# Nanobody mutations against an Actinoplanes family I36 peptidase inhibitor

Target sequence: MVAALLAGVAGVAGPAQAGVGKPPGPRPPASASAAELTAKAIGDCPREYACLWYWTYYEGTRWQGKNWNPYLPGTIKNLSESSFNNGVNCTVHWYDGEWYGSYLFSQARGVGYPNLYDLGYANRIESMNWC

Starting nanobody: QVQLVETGGGSVQAGDSLTLSCAASERIFSMIVIGWYRQVPGKEREPVAALLIETGSINYADSVEGRFTISRDNAKNTMYLRMSSLKPEDTAVYYCAARLQLGGRRSELYWGQGTQVTVSS

Folding the sequences together gives this model.
Amino acid sequence: MVAALLAGVAGVAGPAQAGVGKPPGPRPPASASAAELTAKAIGDCPREYACLWYWTYYEGTRWQGKNWNPYLPGTIKNLSESSFNNGVNCTVHWYDGEWYGSYLFSQARGVGYPNLYDLGYANRIESMNWC
Amino acid sequence: QVQLVETGGGSVQAGDSLTLSCAASERIFSMIVIGWYRQVPGKEREPVAALLIETGSINYADSVEGRFTISRDNAKNTMYLRMSSLKPEDTAVYYCAARLQLGGRRSELYWGQGTQVTVSS
């Protein structure tokens, strides 16, 4: 289901912020092609999983989820800057707030967001589900 | 403000079934999501099952899918976790949780005190 509230909800995300206590990360220049970035995400994020990374451009500590997670671990909760959906057959939905508190955005199979700051969602994701 | 009280924990043998209950001080239909998580001492909490109230959508952790069932009884204001085919790996403190809509875009997450489940081989 496309967020039936898509038109009203998707545009209300607040500005993304660096995570509290988060050191500055390597932020590689955007010289890599979209194809190269996608290849990196596919290579690092196992098939059947959605993945979150601590830094932009699929860098740093990586979290992966094959199933829904109403409570992301502290190593990545509010600390992700890029995301990729390497799932098989479902869209992933990302939320600000444990237990699906506030919807942020959905991410179709094979889609990557190498820089969540561009969408205003960096360092905000706390839970997720599929479909 | 919201009280959640778990009951039904205990010690059982591998292969047994056990049903946990969670009584809520607020109406379950006023909640956004209800569910269960568990924690083994020294480890982070992990989700077990969740139910989205508006849609009825249910998700289970991979480790419990097919064995555990989340449900609710709105008249009794109680949520349940029926656990079957229990394994020693299911040993943990089980917590119920609920996110209550407060008004506007505000919501708040509540959780109970936990109930111990111990599964012996």
């Amino acid at each position: 289901m496309v967020a039936a509230l898509l038109a009203g909800v998707a545009g209300v995300a607040g500005p993304a912020q660096a995570g509290v206590g988060k050191p500055p990360g390597p932020r590689p220049p955007a010289s890599a092609s979209a194809a190269e970035l996608t290849a990196k995400a596919i290579g690092d994020c196992p098939r059947e999983y959605a993945c979150l990374w601590y830094w932009t451009y699929y860098e740093g500590t990586r979290w992966q989820g094959k199933n829904w997670n109403p409570y992301l671990p502290g190593t990545i909760k509010n600390l992700s800057e890029s995301s990729f959906n390497n799932g098989v057959n479902c869209t992933v939905h990302w939320y600000d707030g444990e237990w699906y508190g506030s919807y942020l955005f959905s991410q179709a199979r094979g889609v990557g967001y190498p820089n969540l700051y561009d969408l205003g969602y960096a360092n905000r994701i706390e839970s997720m589900n599929w479909c | 403000q919201v009280q959640l009280v778990e009951t039904g924990g205990g010690s059982v043998q591998a292969g047994d079934s056990l049903t946990l209950s969670c009584a809520a001080s607020e109406r379950i239909f006023s909640m956004i999501v209800i569910g269960w998580y568990r924690q083994v001492p020294g480890k982070e909490r992990e989700p077990v099952a969740a139910l989205l109230i508006e849609t009825g959508s249910i998700n289970y952790a991979d480790s419990v899918e097919g064995r555990f069932t989340i449900s609710r009884d709105n008249a009794k204001n109680t949520m349940y976790l029926r656990m079957s085919s229990l394994k020693p790996e299911d040993t943990a403190v089980y917590y119920c949780a609920a996110r209550l809509q407060l008004g506007g875009r505000r919501s708040e997450l509540y959780w109970g005190q936990g109930t111990q489940v111990t599964v012996s081989s």

The target is a family I36 peptidase inhibitor from Actinoplanes sp., or possibly one domain of it. The site is largely an aromatic loop surface formed by target W68, P70, Y71, W99 and Y100, along with polar N67 and acidic E98. Binder V33, Y37, A50, A97 and L109 gather around target W99, while the binder framework reaches the loop from target N67 to Y71.

Numbering runs sequentially along each chain and follows no antibody scheme. All structures and binding effects here come from computation, not measurement. Each round mutates the reference, meaning the best design so far.

## Round 1: A50F, R99K and L109I

The binder changes A to F at position 50, R to K at 99 and L to I at 109. Its A50 rests against target W68 and W99, R99 meets target E98 and G101, and L109 lies against target W99.

It is the triple mutant that is assessed here, and its predicted binding is weaker than the reference's. No reliable pose emerges, and the effects of these mutations cannot be separated.

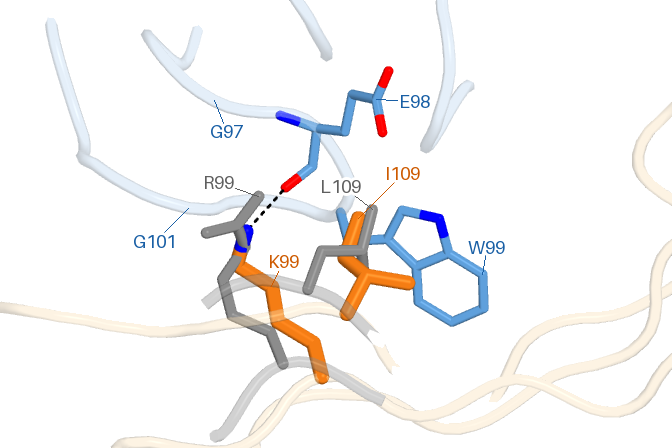
R99K and L109I near target G97, E98, W99 and G101, with old side chains gray, new ones orange and target residues blue. Here and below, any dashes link polar atoms that lie close in one sampled model; the text goes by what most predictions agree on, which may be fewer bonds.

## Round 2: G35W

The mutation is G to W at position 35 in CDR1, where glycine only grazes target W99.

Honestly, G35W looks like a step backward in the prediction. Its placement is uncertain, but a bulky indole replacing a hydrogen probably takes space that target W99 needs.

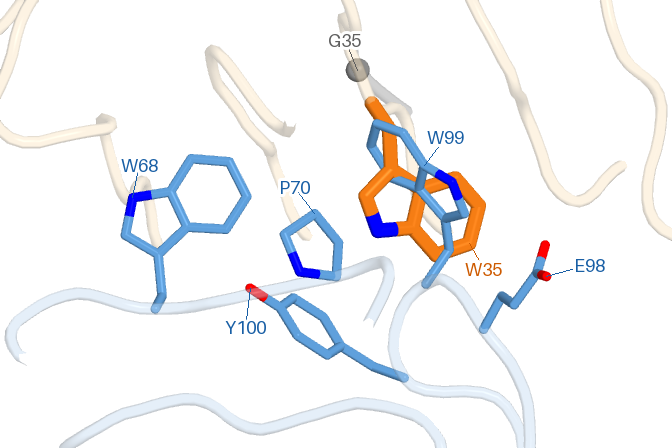
G35W laid onto the reference pose, near target W68, P70, W99 and Y100.

## Round 3: V33G, A50D and L109R

This round combines V to G at position 33, A to D at 50 and L to R at 109. All three original residues touch target W99, with V33 also reaching target Y100 and A50 target W68.

Think of the combination as a downgrade to predicted binding. The complex is poorly defined. Removing a side chain and adding charges around an aromatic ring may spoil its nonpolar surroundings, though no single mutation can be blamed.

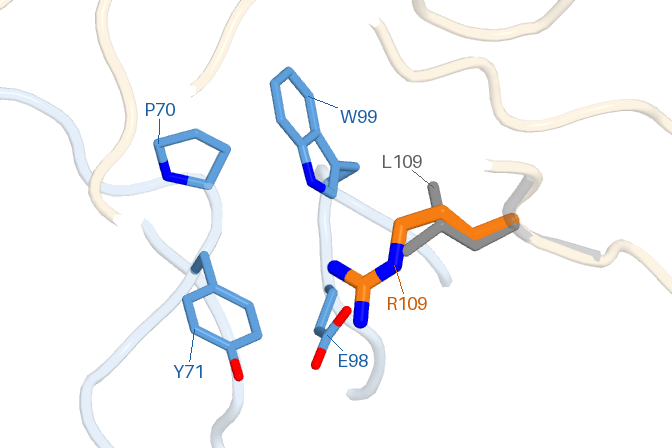
L109R laid onto the reference pose, near target P70, Y71, E98 and W99.

## Round 4: R99S

CDR3 changes R to S at position 99. The arginine hydrogen-bonds to the backbone of target E98 and lies against target G101.

The serine variant's computed binding is weaker than the reference's. Its contacts cannot be assigned, but serine is probably too short to reach that backbone.

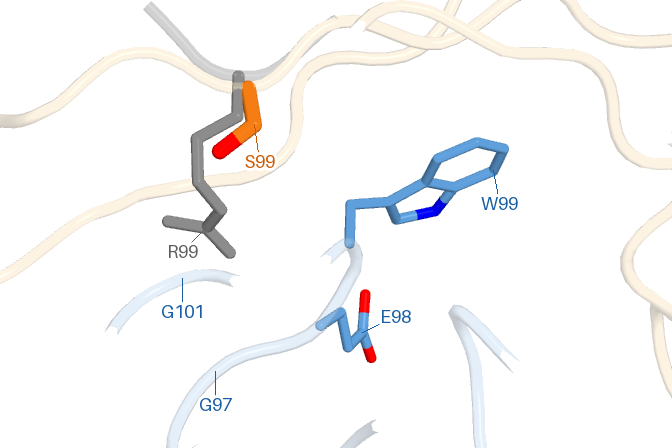
R99S laid onto the reference pose, near target G97, E98 and G101.

## Round 5: A50W

CDR2 changes A to W at position 50, where the alanine methyl meets target W68 and W99.

The A50W mutant looks like a setback for modelled binding. No trustworthy pose results. The target's rings likely leave little room for another, which would also fit the phenylalanine in round 1.

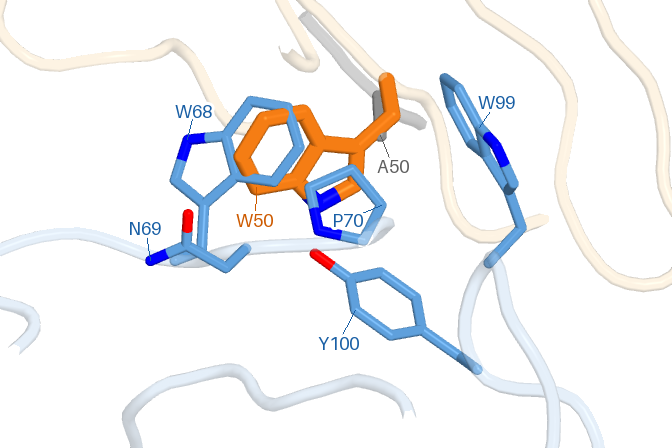
A50W laid onto the reference pose, near target W68, P70, W99 and Y100.

## Round 6: N59L

The mutation is N to L at position 59 in CDR2, where asparagine leans on target W68.

Count N59L as a predicted downgrade. The model leaves its contacts unresolved. Branched leucine may fit against the target's indole less well than a flat group such as the amide.

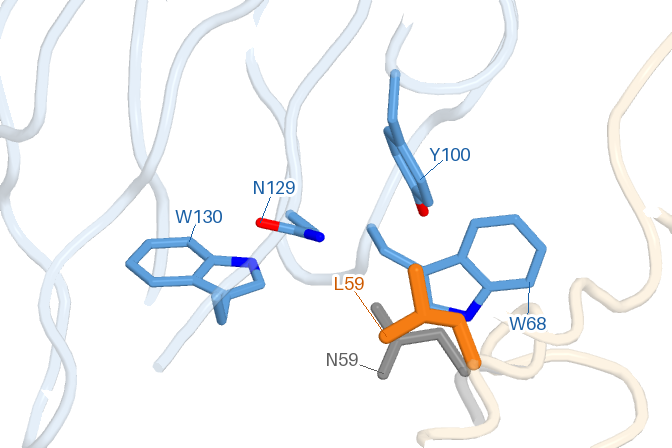
N59L laid onto the reference pose, near target W68, Y100, N129 and W130.

## Round 7: L109Q

CDR3 changes L to Q at position 109, replacing a leucine that flanks target W99.

For the glutamine variant, expected binding falls below the reference's. There is no dependable pose, but a polar amide is plausibly a poorer neighbour for the ring than leucine's hydrocarbon.

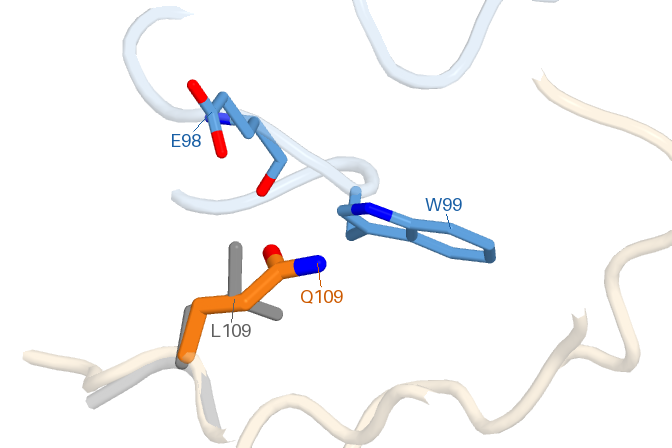
L109Q laid onto the reference pose, beside target E98 and W99.

## Round 8: R99H

The mutation is R to H at position 99, whose arginine reaches target G101 and the backbone of target E98.

Honestly, R99H looks like a loss in the calculation. Its binding geometry is unclear. Histidine, like serine, probably cannot reproduce arginine's long reach and hydrogen-bonding tip.

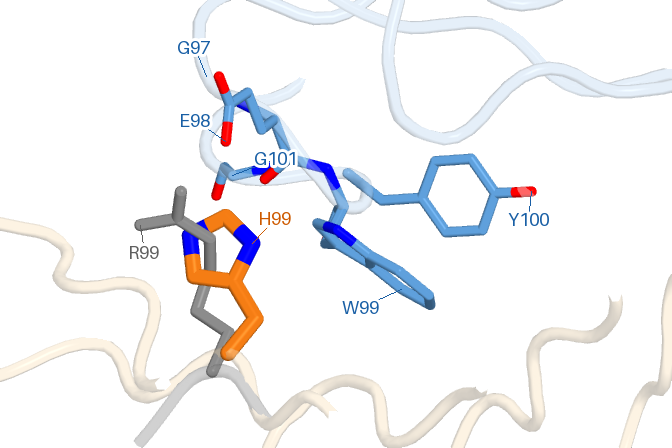
R99H laid onto the reference pose, beside target G97 through G101.

## Round 9: L109W

The binder changes L to W at position 109, where leucine sits against target W99.

Think of L109W as a downgrade to computed binding. No convincing pose is found. Since glutamine also falls short, this spot seems to need leucine's size and shape as well as its nonpolar character.

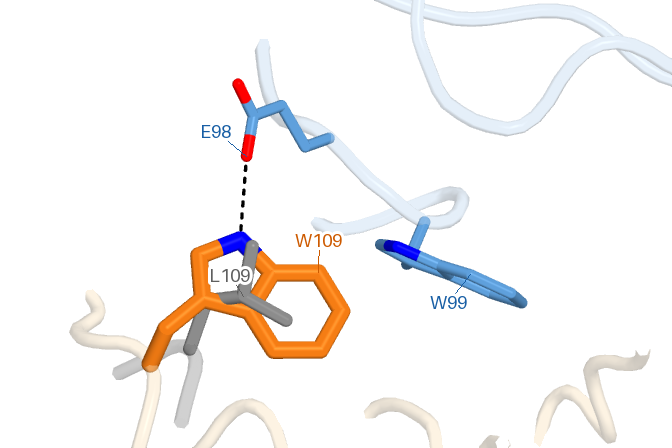
L109W beside target E98 and W99.

## Round 10: G35L

The mutation is G to L at position 35, where glycine makes only faint contact with target W99.

It is the leucine variant under assessment, and its predicted binding is weaker than that of the reference, still the starting nanobody. Its pose is unsettled. Together with G35W, this suggests there is little room for bulk here.

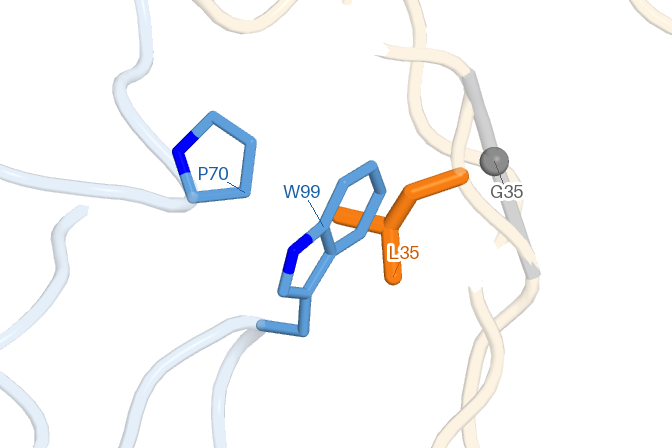
G35L laid onto the reference pose, near target P70 and W99.

## Round 11: A97I

CDR3 changes A to I at position 97. The alanine touches target W99.

The A97I mutant looks like an improvement in predicted binding and becomes the reference. Binder I97 contacts the same tryptophan, and its larger nonpolar side chain probably fills space that alanine leaves empty.

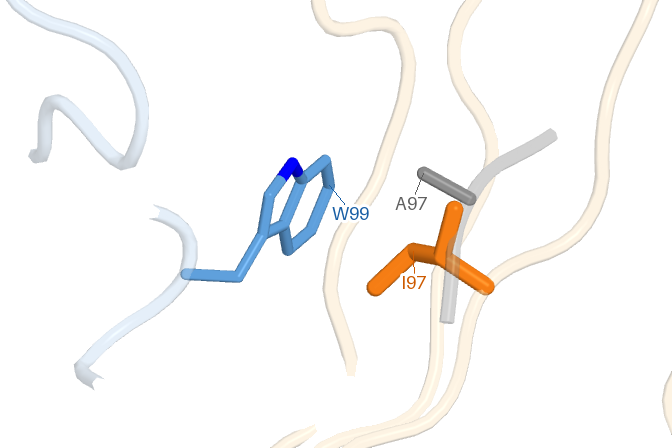
A97I beside target W99.

## Round 12: V33T

CDR1 changes V to T at position 33, where valine rests against target W99 and Y100.

Think of V33T as a large upgrade to predicted binding, which joins A97I in the reference. Threonine stays against target W99 and adds a hydrogen bond to its backbone. The pose shifts: binder A50 now touches target Y100, binder L52 meets target Y95, and binder N59 hydrogen-bonds to target Y100. A hydrogen bond from binder R99 to the target W99 backbone is lost.

The gain likely comes from keeping valine's branched shape while offering a hydroxyl to the target backbone, perhaps helped by the shift.

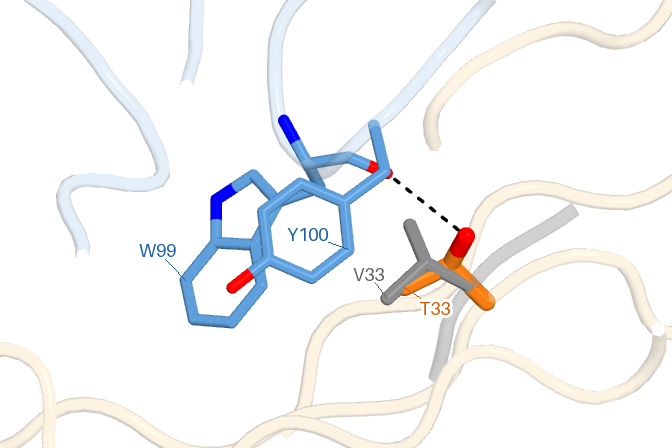
V33T near target W99 and Y100, with the earlier binder laid onto the variant's pose.

## Round 13: M31I

The mutation is M to I at position 31 in CDR1. Methionine has no persistent contact with the target.

This variant's computed binding is on par with the reference's, and M31 stays. Isoleucine makes no lasting contact either, which probably explains the indifference.

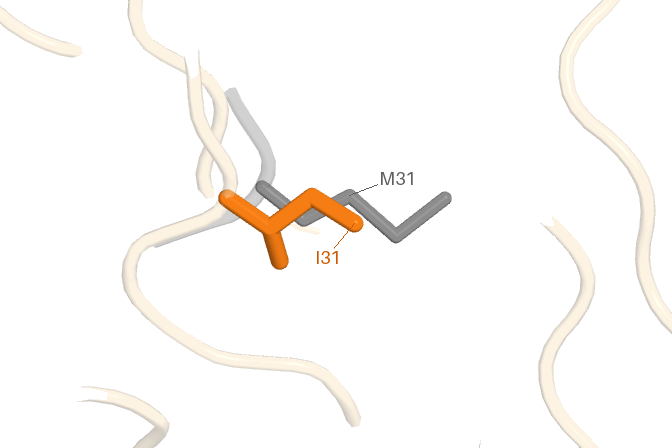
M31I, with no target residue close enough to draw.

## Round 14: E108I

CDR3 changes E to I at position 108, where glutamate just brushes target A10.

Honestly, E108I looks like a long step backward in the prediction, and it is dropped. The binder has no reliable placement. So slight an original contact does not explain so large a loss.

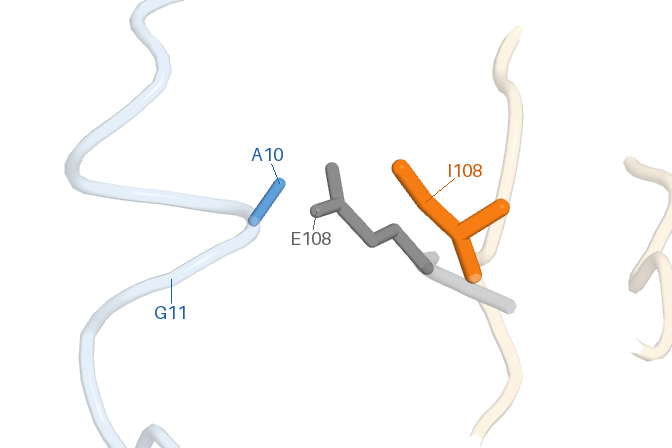
E108I near target A10 and G11.

## Round 15: S57K, N59F and L102R

The binder changes S to K at position 57, N to F at 59 and L to R at 102. Its S57 grazes target N129, N59 touches target W68 and hydrogen-bonds to target Y100, and L102 has no stable target partner.

Count this set as an upgrade to modelled binding, with all three mutations entering the reference. Binder K57 lies against target C131 and hydrogen-bonds to its backbone, F59 meets target W68 and N129, and R102 finds no regular partner. Binder R45 gains a backbone hydrogen bond to target Y71 and recovers its starting salt bridge with target E98. Binder A50 loses target Y100, and binder L52 loses target Y95.

Lysine's reach and phenylalanine's flat ring may suit the target's C-terminal edge, but no variant isolates either contribution.

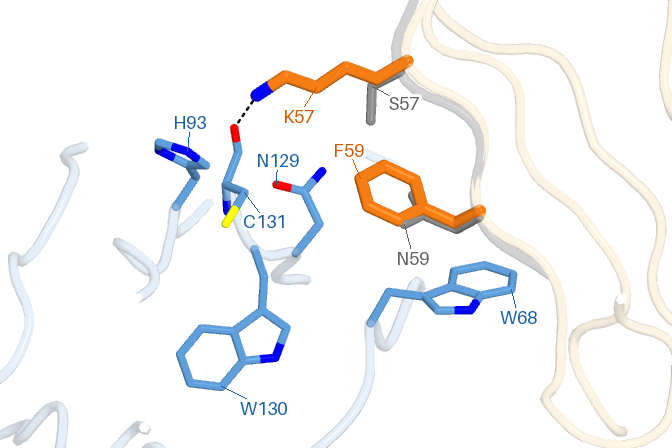
N59F and S57K near target W68, H93, N129 and C131, with the earlier binder laid onto the variant's pose.

## Round 16: G35D, R99K and S107R

This round combines G to D at position 35, R to K at 99 and S to R at 107. Binder G35 and S107 lightly touch target W99 and G101, respectively. Binder R99 lies along target G97 and G101 and hydrogen-bonds to the target E98 backbone.

The triple mutant's predicted binding is far weaker than the reference's, so it is set aside. It adopts a different pose, in which binder D35 hydrogen-bonds to target Y54 and W55 and rests against the former. Binder K99 forms a salt bridge with target E81 and a hydrogen bond to target N123, while binder R107 meets target N78 and N123.

A charge beside target W99 may disfavor the original site, although the other mutations could contribute. New polar contacts alone do not signal a better design.

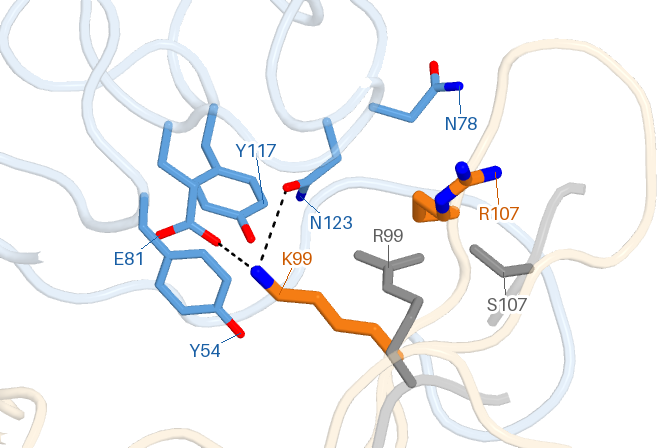
R99K and S107R near target Y54, N78, E81 and N123, with the earlier binder laid onto the variant's pose.

## Round 17: I97E

The mutation is I to E at position 97, where isoleucine presses against target W99.

The I97E mutant looks like a major setback for computed binding, and I97 stays. No clear pose results. Burying a carboxylate against the ring is probably costly, consistent with isoleucine outperforming alanine through nonpolar contact.

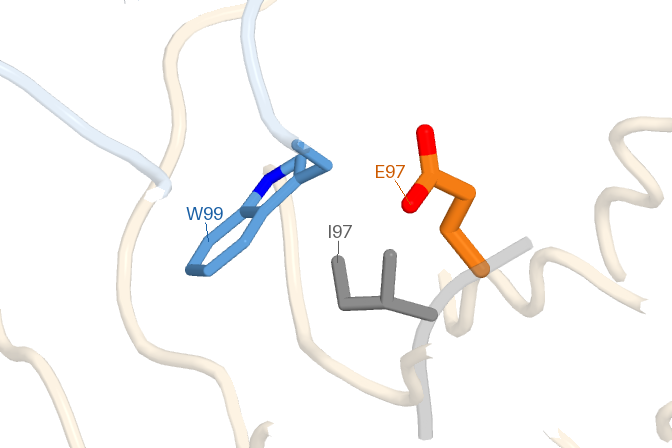
I97E beside target W99.

## Round 18: L52G

CDR2 changes L to G at position 52, where leucine lies against target Y100.

Think of L52G as a severe downgrade to expected binding, so L52 stays. The new contacts are uncertain, but glycine likely removes support for the tyrosine ring and may loosen CDR2.

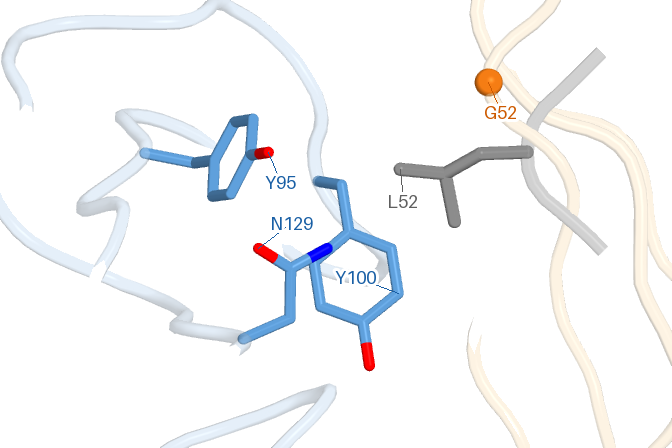
L52G near target Y95, Y100 and N129.

## The design with V33T, S57K, N59F, A97I and L102R

The best design overall comes from round 15. It is predicted to bind far better than the starting nanobody, and its interface is modelled with confidence.

Final sequence: QVQLVETGGGSVQAGDSLTLSCAASERIFSMITIGWYRQVPGKEREPVAALLIETGKIFYADSVEGRFTISRDNAKNTMYLRMSSLKPEDTAVYYCIARLQRGGRRSELYWGQGTQVTVSS

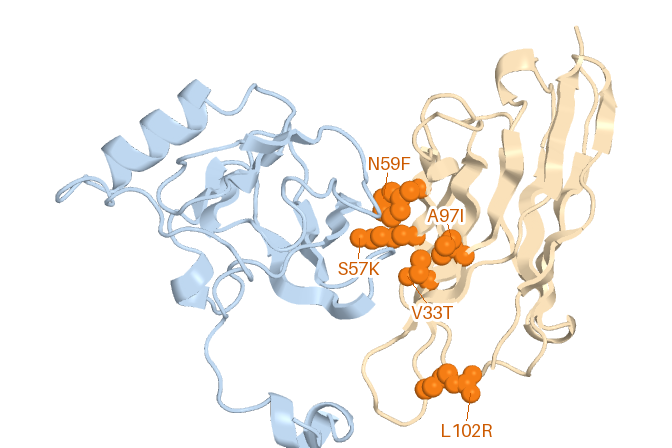
The whole final complex, with the target pale blue, the binder pale orange and side chains that differ from the start as orange spheres.

## What this target wants from a binder

The predictions favor a fitted, mostly nonpolar pocket around target W99, built from binder T33, Y37, A50, I97 and L109. Position 97 benefits from a larger aliphatic side chain, and position 33 from a hydroxyl that reaches the target backbone. Binder positions 35 and 50 do best small, and 109 as leucine.

Around that pocket, they favor binder R99 reaching the target E98 backbone and binder L52 supporting target Y100. Binder framework residues R45, E46, P47 and Y60 hold the loop from target W68 to Y71. A long K57 and an aromatic F59 extend the binder's contact to target C131 and N129, though they are supported only as a set with R102.

The predictions argue against bulk at binder positions 35 and 50, charge inside the pocket, shorter side chains at 52 and 99, and leucine at 59. They also favor keeping binder E108, for reasons the contacts do not reveal.